Q: The target has a leucine on a loop, flanked by a threonine and a lysine. What protein is it, and what faces it?

A: It is a bacterial GIY-YIG domain-containing protein, faced by a helical minibinder of 81 residues. Every structure and outcome here is predicted by computation, not measured.

Q: Here is the target: MGVNVTISNLNCYCVPLVEADFKDIAAIYIILCVNSDKSWTVIDVGQSGELGERINNHDRIDCWKRKCLNNNIWVCIYPMPTLKYTKENRLKLESELRSKYHNLCGKR

And the starting binder: MIKVEDMSPDEVIAAFAEVVDFFSGSSGRKELKEKYIGEAVELLIDYLESASAEDRDAVLSRLKEVVPDEIAEEIYNYFYP

The predicted pose of the binder on its target:
Amino acid sequence: MGVNVTISNLNCYCVPLVEADFKDIAAIYIILCVNSDKSWTVIDVGQSGELGERINNHDRIDCWKRKCLNNNIWVCIYPMPTLKYTKENRLKLESELRSKYHNLCGKR
Amino acid sequence: MIKVEDMSPDEVIAAFAEVVDFFSGSSGRKELKEKYIGEAVELLIDYLESASAEDRDAVLSRLKEVVPDEIAEEIYNYFYP
Repeated sequence: MGVNVTISNLNCYCVPLVEADFKDIAAIYIILCVNSDKSWTVIDVGQSGELGERINNHDRIDCWKRKCLNNNIWVCIYPMPTLKYTKENRLKLESELRSKYHNLCGKR
Repeated sequence: MIKVEDMSPDEVIAAFAEVVDFFSGSSGRKELKEKYIGEAVELLIDYLESASAEDRDAVLSRLKEVVPDEIAEEIYNYFYP
């Protein structure tokens, strides 16, 4: 069971990483570190054409743990279905989001 | 760049089923399901309105194989109430 969170004017669906069980869809994903007072910081932004596979096999999980010492890591998704959005749309939005945040994991 | 209008019938069926499958499963929030599935239905209807009657009927028949009957019937009844 997840919650809706607005991140950078995007209405995202967020679940704790330990509860994430997404099927595949083209999407932006945003990784949050959530504090006990319910505030949060963005620690990674990415995209995938197959979200479920990407999250299950993510190579940056060690980086996420380093940037979120309380281990309260959440995965937020912004679906960009191929019925409506091209891969170029998704890549452009990922790039714009990554430019807004500092100290993200990865270069993508 | 692939737009819906440039998709083959097989491509549009797969893209539509992707949305239905995703939002019928792990993202089961009612509000998200209504938003994304509703938008996908509208886009598919627009695609089918531009298609030949033969292609439209073929797509409608195949939808029954890949999405729940409720959704397939909604789209079928738009064209054949």

With this as the baseline, does a candidate changing aspartate 21 to alanine, phenylalanine 22 to glutamine and leucine 32 to phenylalanine bind better or worse?

A: Far worse, by prediction, with no reliable placement on the target. In the baseline's first helix, Asp21 forms a salt bridge with target Lys23, and Phe22 nestles among the target's Phe22, Lys23, Ile25 and Leu51. Binder Leu32 meets target Tyr13. Putting polar glutamine in a greasy patch may be the cause, but the edits cannot be separated.

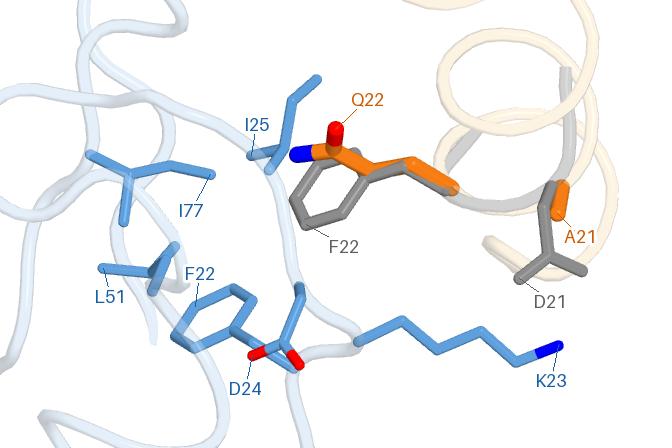
Phenylalanine 22 to glutamine and aspartate 21 to alanine, overlaid on the earlier pose near target Phe22, Lys23 and Ile25, with old side chains gray, new ones orange and target residues blue. Throughout, dashed lines are the polar contacts of just the one model drawn; a bond that most other predictions lack is treated as absent in the text.

Q: Is affinity likely to rise or fall with valine 4 to isoleucine, tyrosine 36 to phenylalanine and alanine 40 to methionine?

A: It is predicted to fall sharply, and no dependable complex emerges. Binder Val4 rests against target Leu83, Ala40 grazes it, and Tyr36 lies on target Pro79 and Pro81. Crowding around Leu83 or losing the tyrosine hydroxyl could each be responsible.

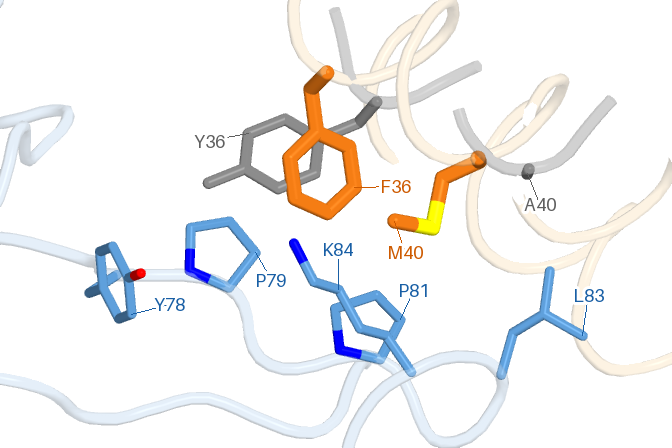
Tyrosine 36 to phenylalanine and alanine 40 to methionine, by target Pro79, Pro81 and Leu83.

Q: Does glutamate 18 to isoleucine improve affinity?

A: No, predicted affinity drops steeply, and the binder's position becomes uncertain. In the first helix, Glu18 lies against target Ile25 and hydrogen-bonds to Thr82. A branched, nonpolar side chain probably suits this partly polar spot poorly.

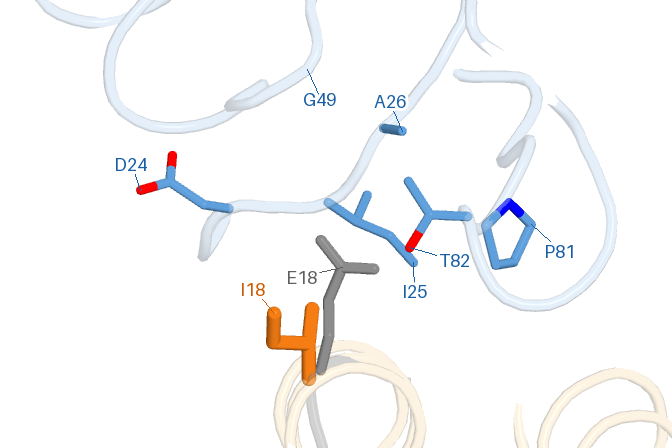
Glutamate 18 to isoleucine, overlaid on the earlier pose near target Ile25 and Thr82.

Q: Does leucine 32 to methionine bind better or worse?

A: Better; predicted binding improves. From the second helix, Leu32 contacts target Tyr13, while Met32 also reaches Pro79. Its longer, flexible chain plausibly fits between the two rings. This candidate becomes the baseline.

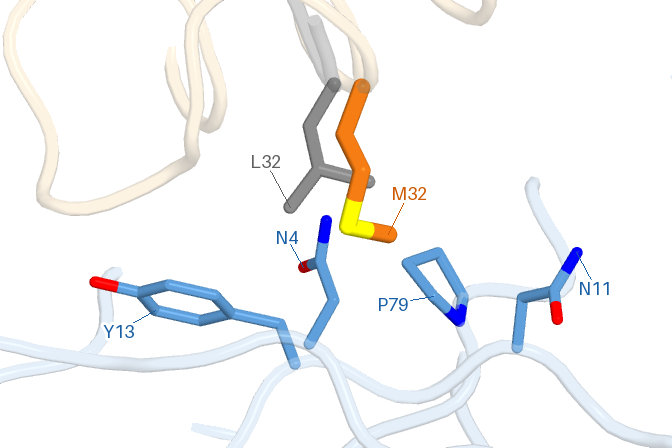
Leucine 32 to methionine, with target Tyr13 and Pro79.

Q: Is isoleucine 2 to valine likely to gain or lose affinity?

A: Likely neither; modelled affinity holds. In the binder's opening loop, Ile2 touches target Thr86, whereas Val2 touches Lys84, and binder Glu39 stops resting against that lysine. The contacts seem merely to be traded, and the edit is not kept.

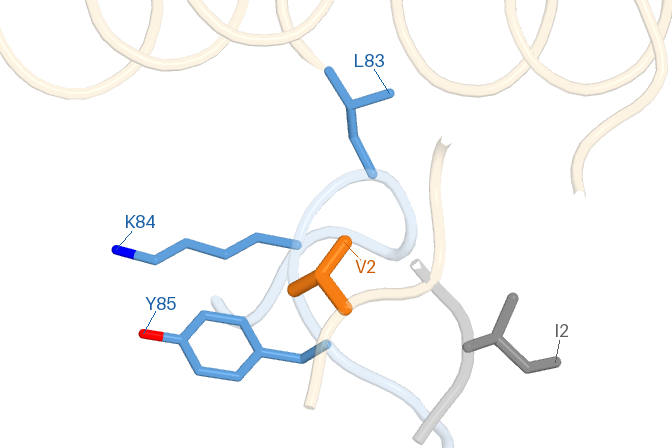
Isoleucine 2 to valine near target Leu83, Lys84 and Tyr85, with the old binder overlaid on the new pose.

Q: Does affinity improve when isoleucine 2 to valine comes with alanine 15 to glycine?

A: Yes, predicted affinity improves. Val2 now runs along target Leu83, Lys84, Tyr85 and Thr86, with a backbone-to-backbone hydrogen bond to Lys84. Binder Ala15 presses on Leu83, but Gly15 only brushes it and Thr82, and binder Val4 loses its Leu83 contact.

Since valine alone is neutral, glycine makes the difference in this pairing. Removing a methyl group may let the target loop settle against the binder's N-terminus. Both edits join the baseline.

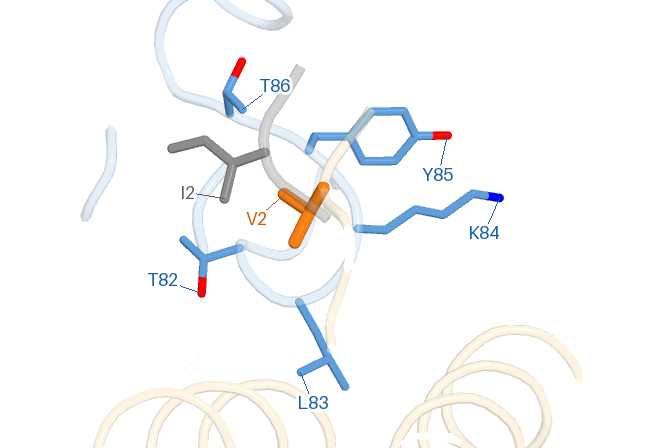
Isoleucine 2 to valine, along the target loop from Thr82 to Thr86.

Q: Is binding better or worse with glutamate 74 to aspartate?

A: Neither; it is predicted to be about the same. Both residues sit in the binder's fourth helix with no lasting target contact, and the charge is unchanged. The baseline stands.

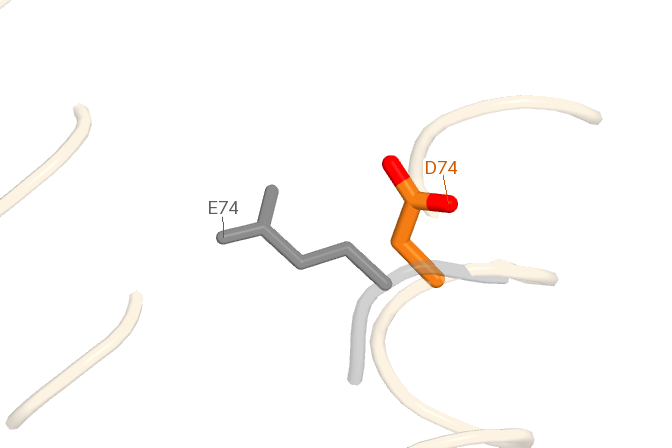
Glutamate 74 to aspartate, with no target residue close enough to draw.

Q: Assess methionine 1 to asparagine, serine 26 to leucine and aspartate 46 to glutamate together.

A: They are predicted to gain affinity. Binder Met1 lies on target Lys84 and Tyr85, while Asn1 only skims Asn89. Ser26, in a binder loop, has no stable partner, but Leu26 meets the target's Tyr13 and Phe22. Position 46 makes no lasting contact either way, and binder Arg29 adds a hydrogen bond to target Asn4.

Leucine covering two aromatic rings is the most plausible source of the gain, though nothing isolates it. All three edits are carried forward.

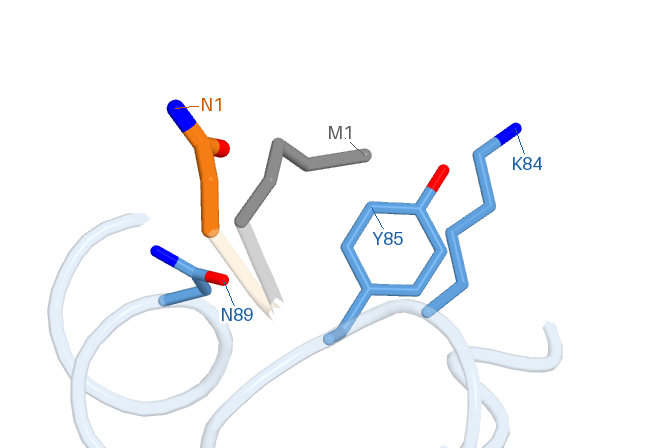
Methionine 1 to asparagine, near target Lys84, Tyr85 and Asn89.

Q: Does valine 12 to leucine improve affinity?

A: No, predicted affinity drops, so Val12 stays. Both side chains make only glancing contact with target Leu83 from the first helix, so the contacts do not explain the loss.

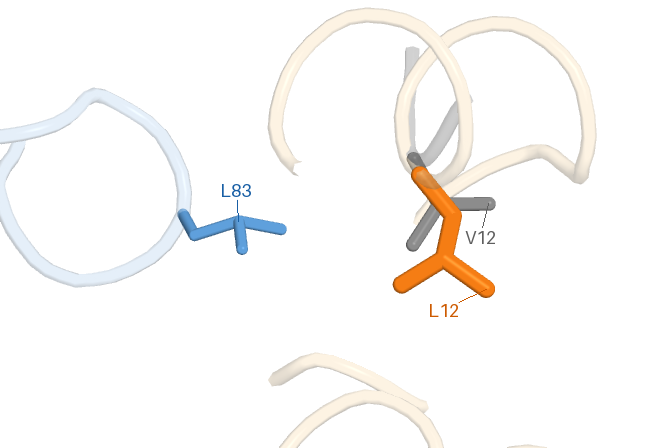
Valine 12 to leucine, beside target Leu83.

Q: With phenylalanine 22 to tyrosine and leucine 26 to isoleucine, how does the candidate compare with the baseline?

A: It is worse; modelled binding drops, and neither edit is kept. Binder Tyr22 retains the target's Phe22, Lys23 and Ile25 but loses Leu51 and Ile77, which the phenylalanine reaches. Ile26 keeps target Tyr13 but loses target Phe22. The hydroxyl may be unwelcome among nonpolar residues, and isoleucine's branching may shorten its reach; either could account for the result.

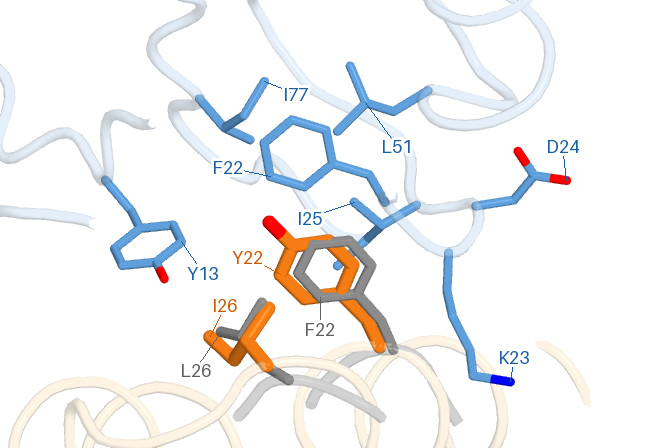
Phenylalanine 22 to tyrosine and leucine 26 to isoleucine, by target Tyr13, Phe22, Leu51 and Ile77.

Q: Is glycine 25 to serine likely to gain or lose affinity?

A: Likely neither, the prediction says. At the end of the first helix, Gly25 hardly reaches target Lys23, while Ser25 rests against it. A small contact with a flexible lysine probably adds little, and Gly25 remains.

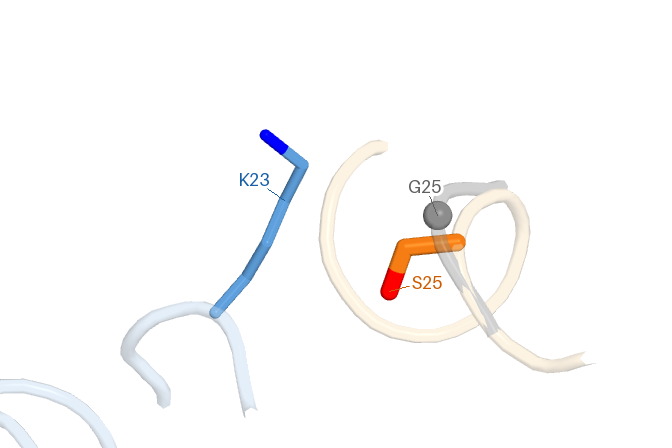
Glycine 25 to serine, next to target Lys23.

Q: Do methionine 7 to phenylalanine and arginine 29 to alanine improve affinity?

A: No, computed affinity is steady. Binder Phe7 leans on target Leu83 as Met7 does. Ala29 keeps target Tyr13 but gives up the arginine's hydrogen bonds to Asn4 and the Gly2 backbone.

New contacts may compensate: the backbone of binder Ser27 hydrogen-bonds to target Tyr13, binder Met32 touches target Cys12, and binder Tyr36 hydrogen-bonds to the backbone of target Pro79. The baseline is unchanged.

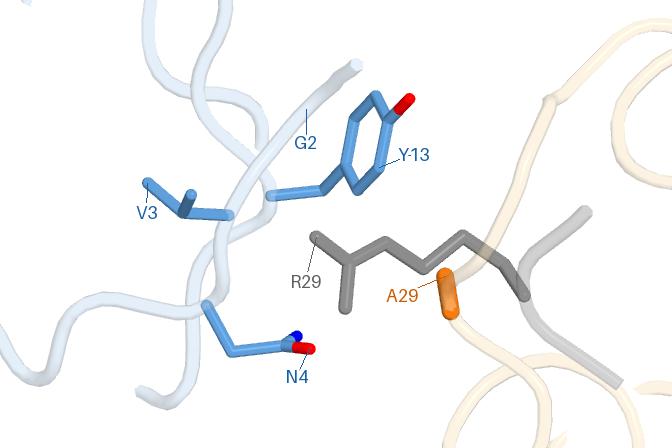
Arginine 29 to alanine, near target Gly2, Asn4 and Tyr13.

Q: Is a candidate with valine 2 to aspartate and alanine 40 to isoleucine better or worse?

A: Far worse in predicted binding, so it is set aside. Asp2 loses the valine's whole hold on the target loop from Leu83 to Thr86, although binder Lys3 now touches Lys84. Ile40 presses on target Leu83, which Ala40 only grazes, and binder Arg29 loses its bond to target Asn4.

A charged residue may prefer water to that loop. However, both candidates that enlarge position 40 fare badly, so crowding is also possible.

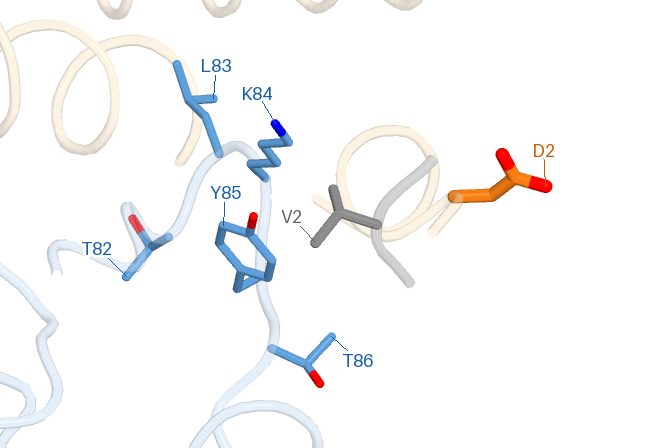
Valine 2 to aspartate, beside target residues Thr82 to Thr86.

Q: Is aspartate 21 to glutamate likely to gain or lose affinity?

A: Likely neither; affinity is expected to hold. In this baseline, Asp21 is only just in contact with target Lys23, and so is Glu21. The extra length apparently offers nothing, and Asp21 stays.

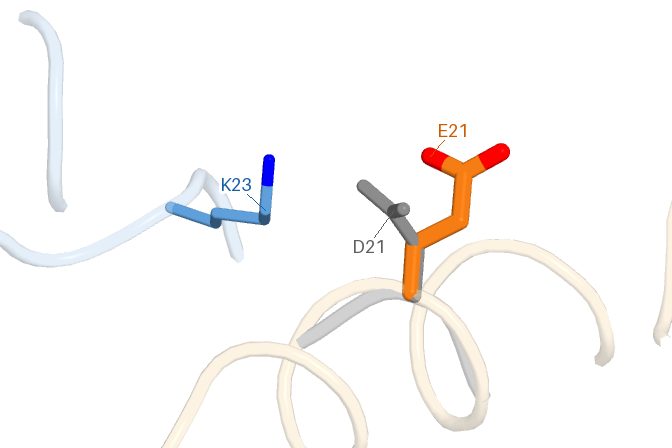
Aspartate 21 to glutamate, near target Lys23.

Q: Does arginine 29 to alanine improve affinity by itself?

A: No, predicted affinity is steady, and the edit is not adopted. The hydrogen bonds to target Gly2 and Asn4 again vanish while the Tyr13 contact survives. Binder Ser27 and Met32 again pick up target Tyr13 and Cys12, and binder Lys35 comes near the like-charged target Lys84. The arginine's bonds look replaceable, and comparison with the paired candidate suggests that phenylalanine 7 is roughly neutral too.

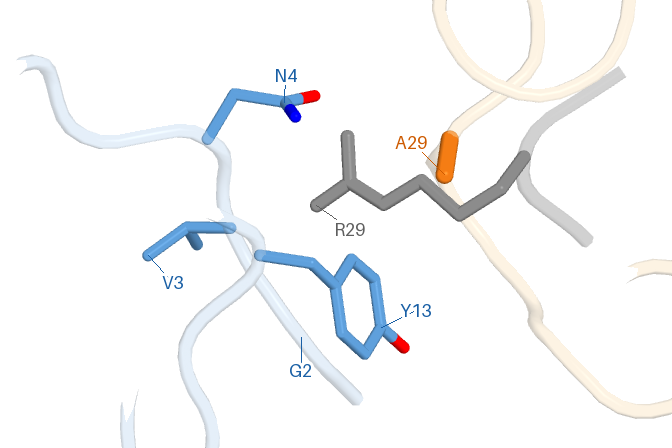
Arginine 29 to alanine, with target Gly2, Val3, Asn4 and Tyr13.

Q: Does glutamate 18 to glutamine bind better or worse?

A: Neither; it is modelled as about the same, so Glu18 stays. Glutamate hydrogen-bonds to target Thr82 and to the backbones of Ala26 and Thr82. Gln18 lacks these bonds but lies against target Asp24 and Ile25. Binder Asp21 closes on target Lys23, and binder Arg29 loses target Asn4.

Neither the charge nor those bonds seem essential, then. Isoleucine's steep loss, on an earlier baseline, more likely reflects its shape or lack of polarity.

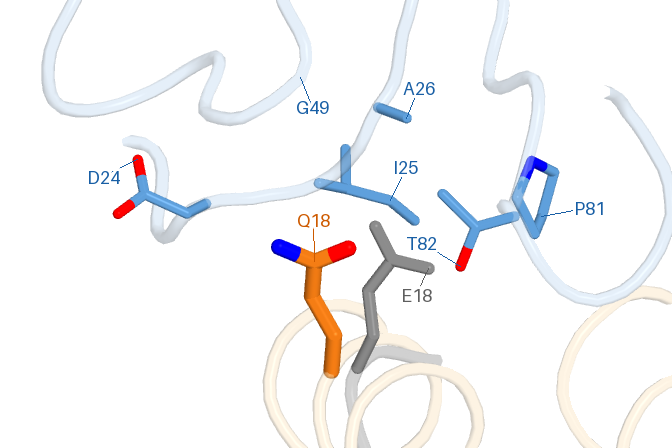
Glutamate 18 to glutamine, among target Asp24, Ile25, Ala26 and Thr82.

Q: Which design is best overall?

A: The baseline carrying Asn1, Val2, Gly15, Leu26, Met32 and Glu46. It is predicted to bind far better than the start, with a confidently modelled interface.

Its sequence is: NVKVEDMSPDEVIAGFAEVVDFFSGLSGRKEMKEKYIGEAVELLIEYLESASAEDRDAVLSRLKEVVPDEIAEEIYNYFYP

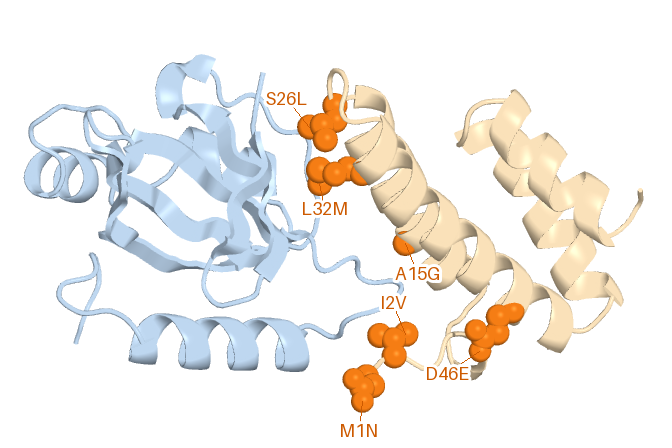
The whole final complex, with the target pale blue, the binder pale orange and side chains that differ from the start as orange spheres.

Q: What does this target want from a binder?

A: The predictions favor nonpolar cover over two regions. In one, binder Phe22 and Phe23 meet the patch around target Ile25, while Leu26 and flexible Met32 cover target Tyr13. In the other, binder Val19 and Tyr36 lie on the proline stretch, and Met7, Phe16 and Leu43 surround target Leu83. Val2 follows that loop, favored in combination with tiny Gly15, and Glu39 forms a salt bridge with target Lys84. Several of these positions are never varied, so their preferences remain open.

Position 18 appears to want a long polar side chain, charged or not, while positions 21, 25, 29 and 74 tolerate the edits made singly there. The predictions argue against isoleucine at 18 and leucine at 12. Less firmly, because those edits come in groups, they discourage polar groups at 22, isoleucine at 26, aspartate at 2 and added bulk at 40.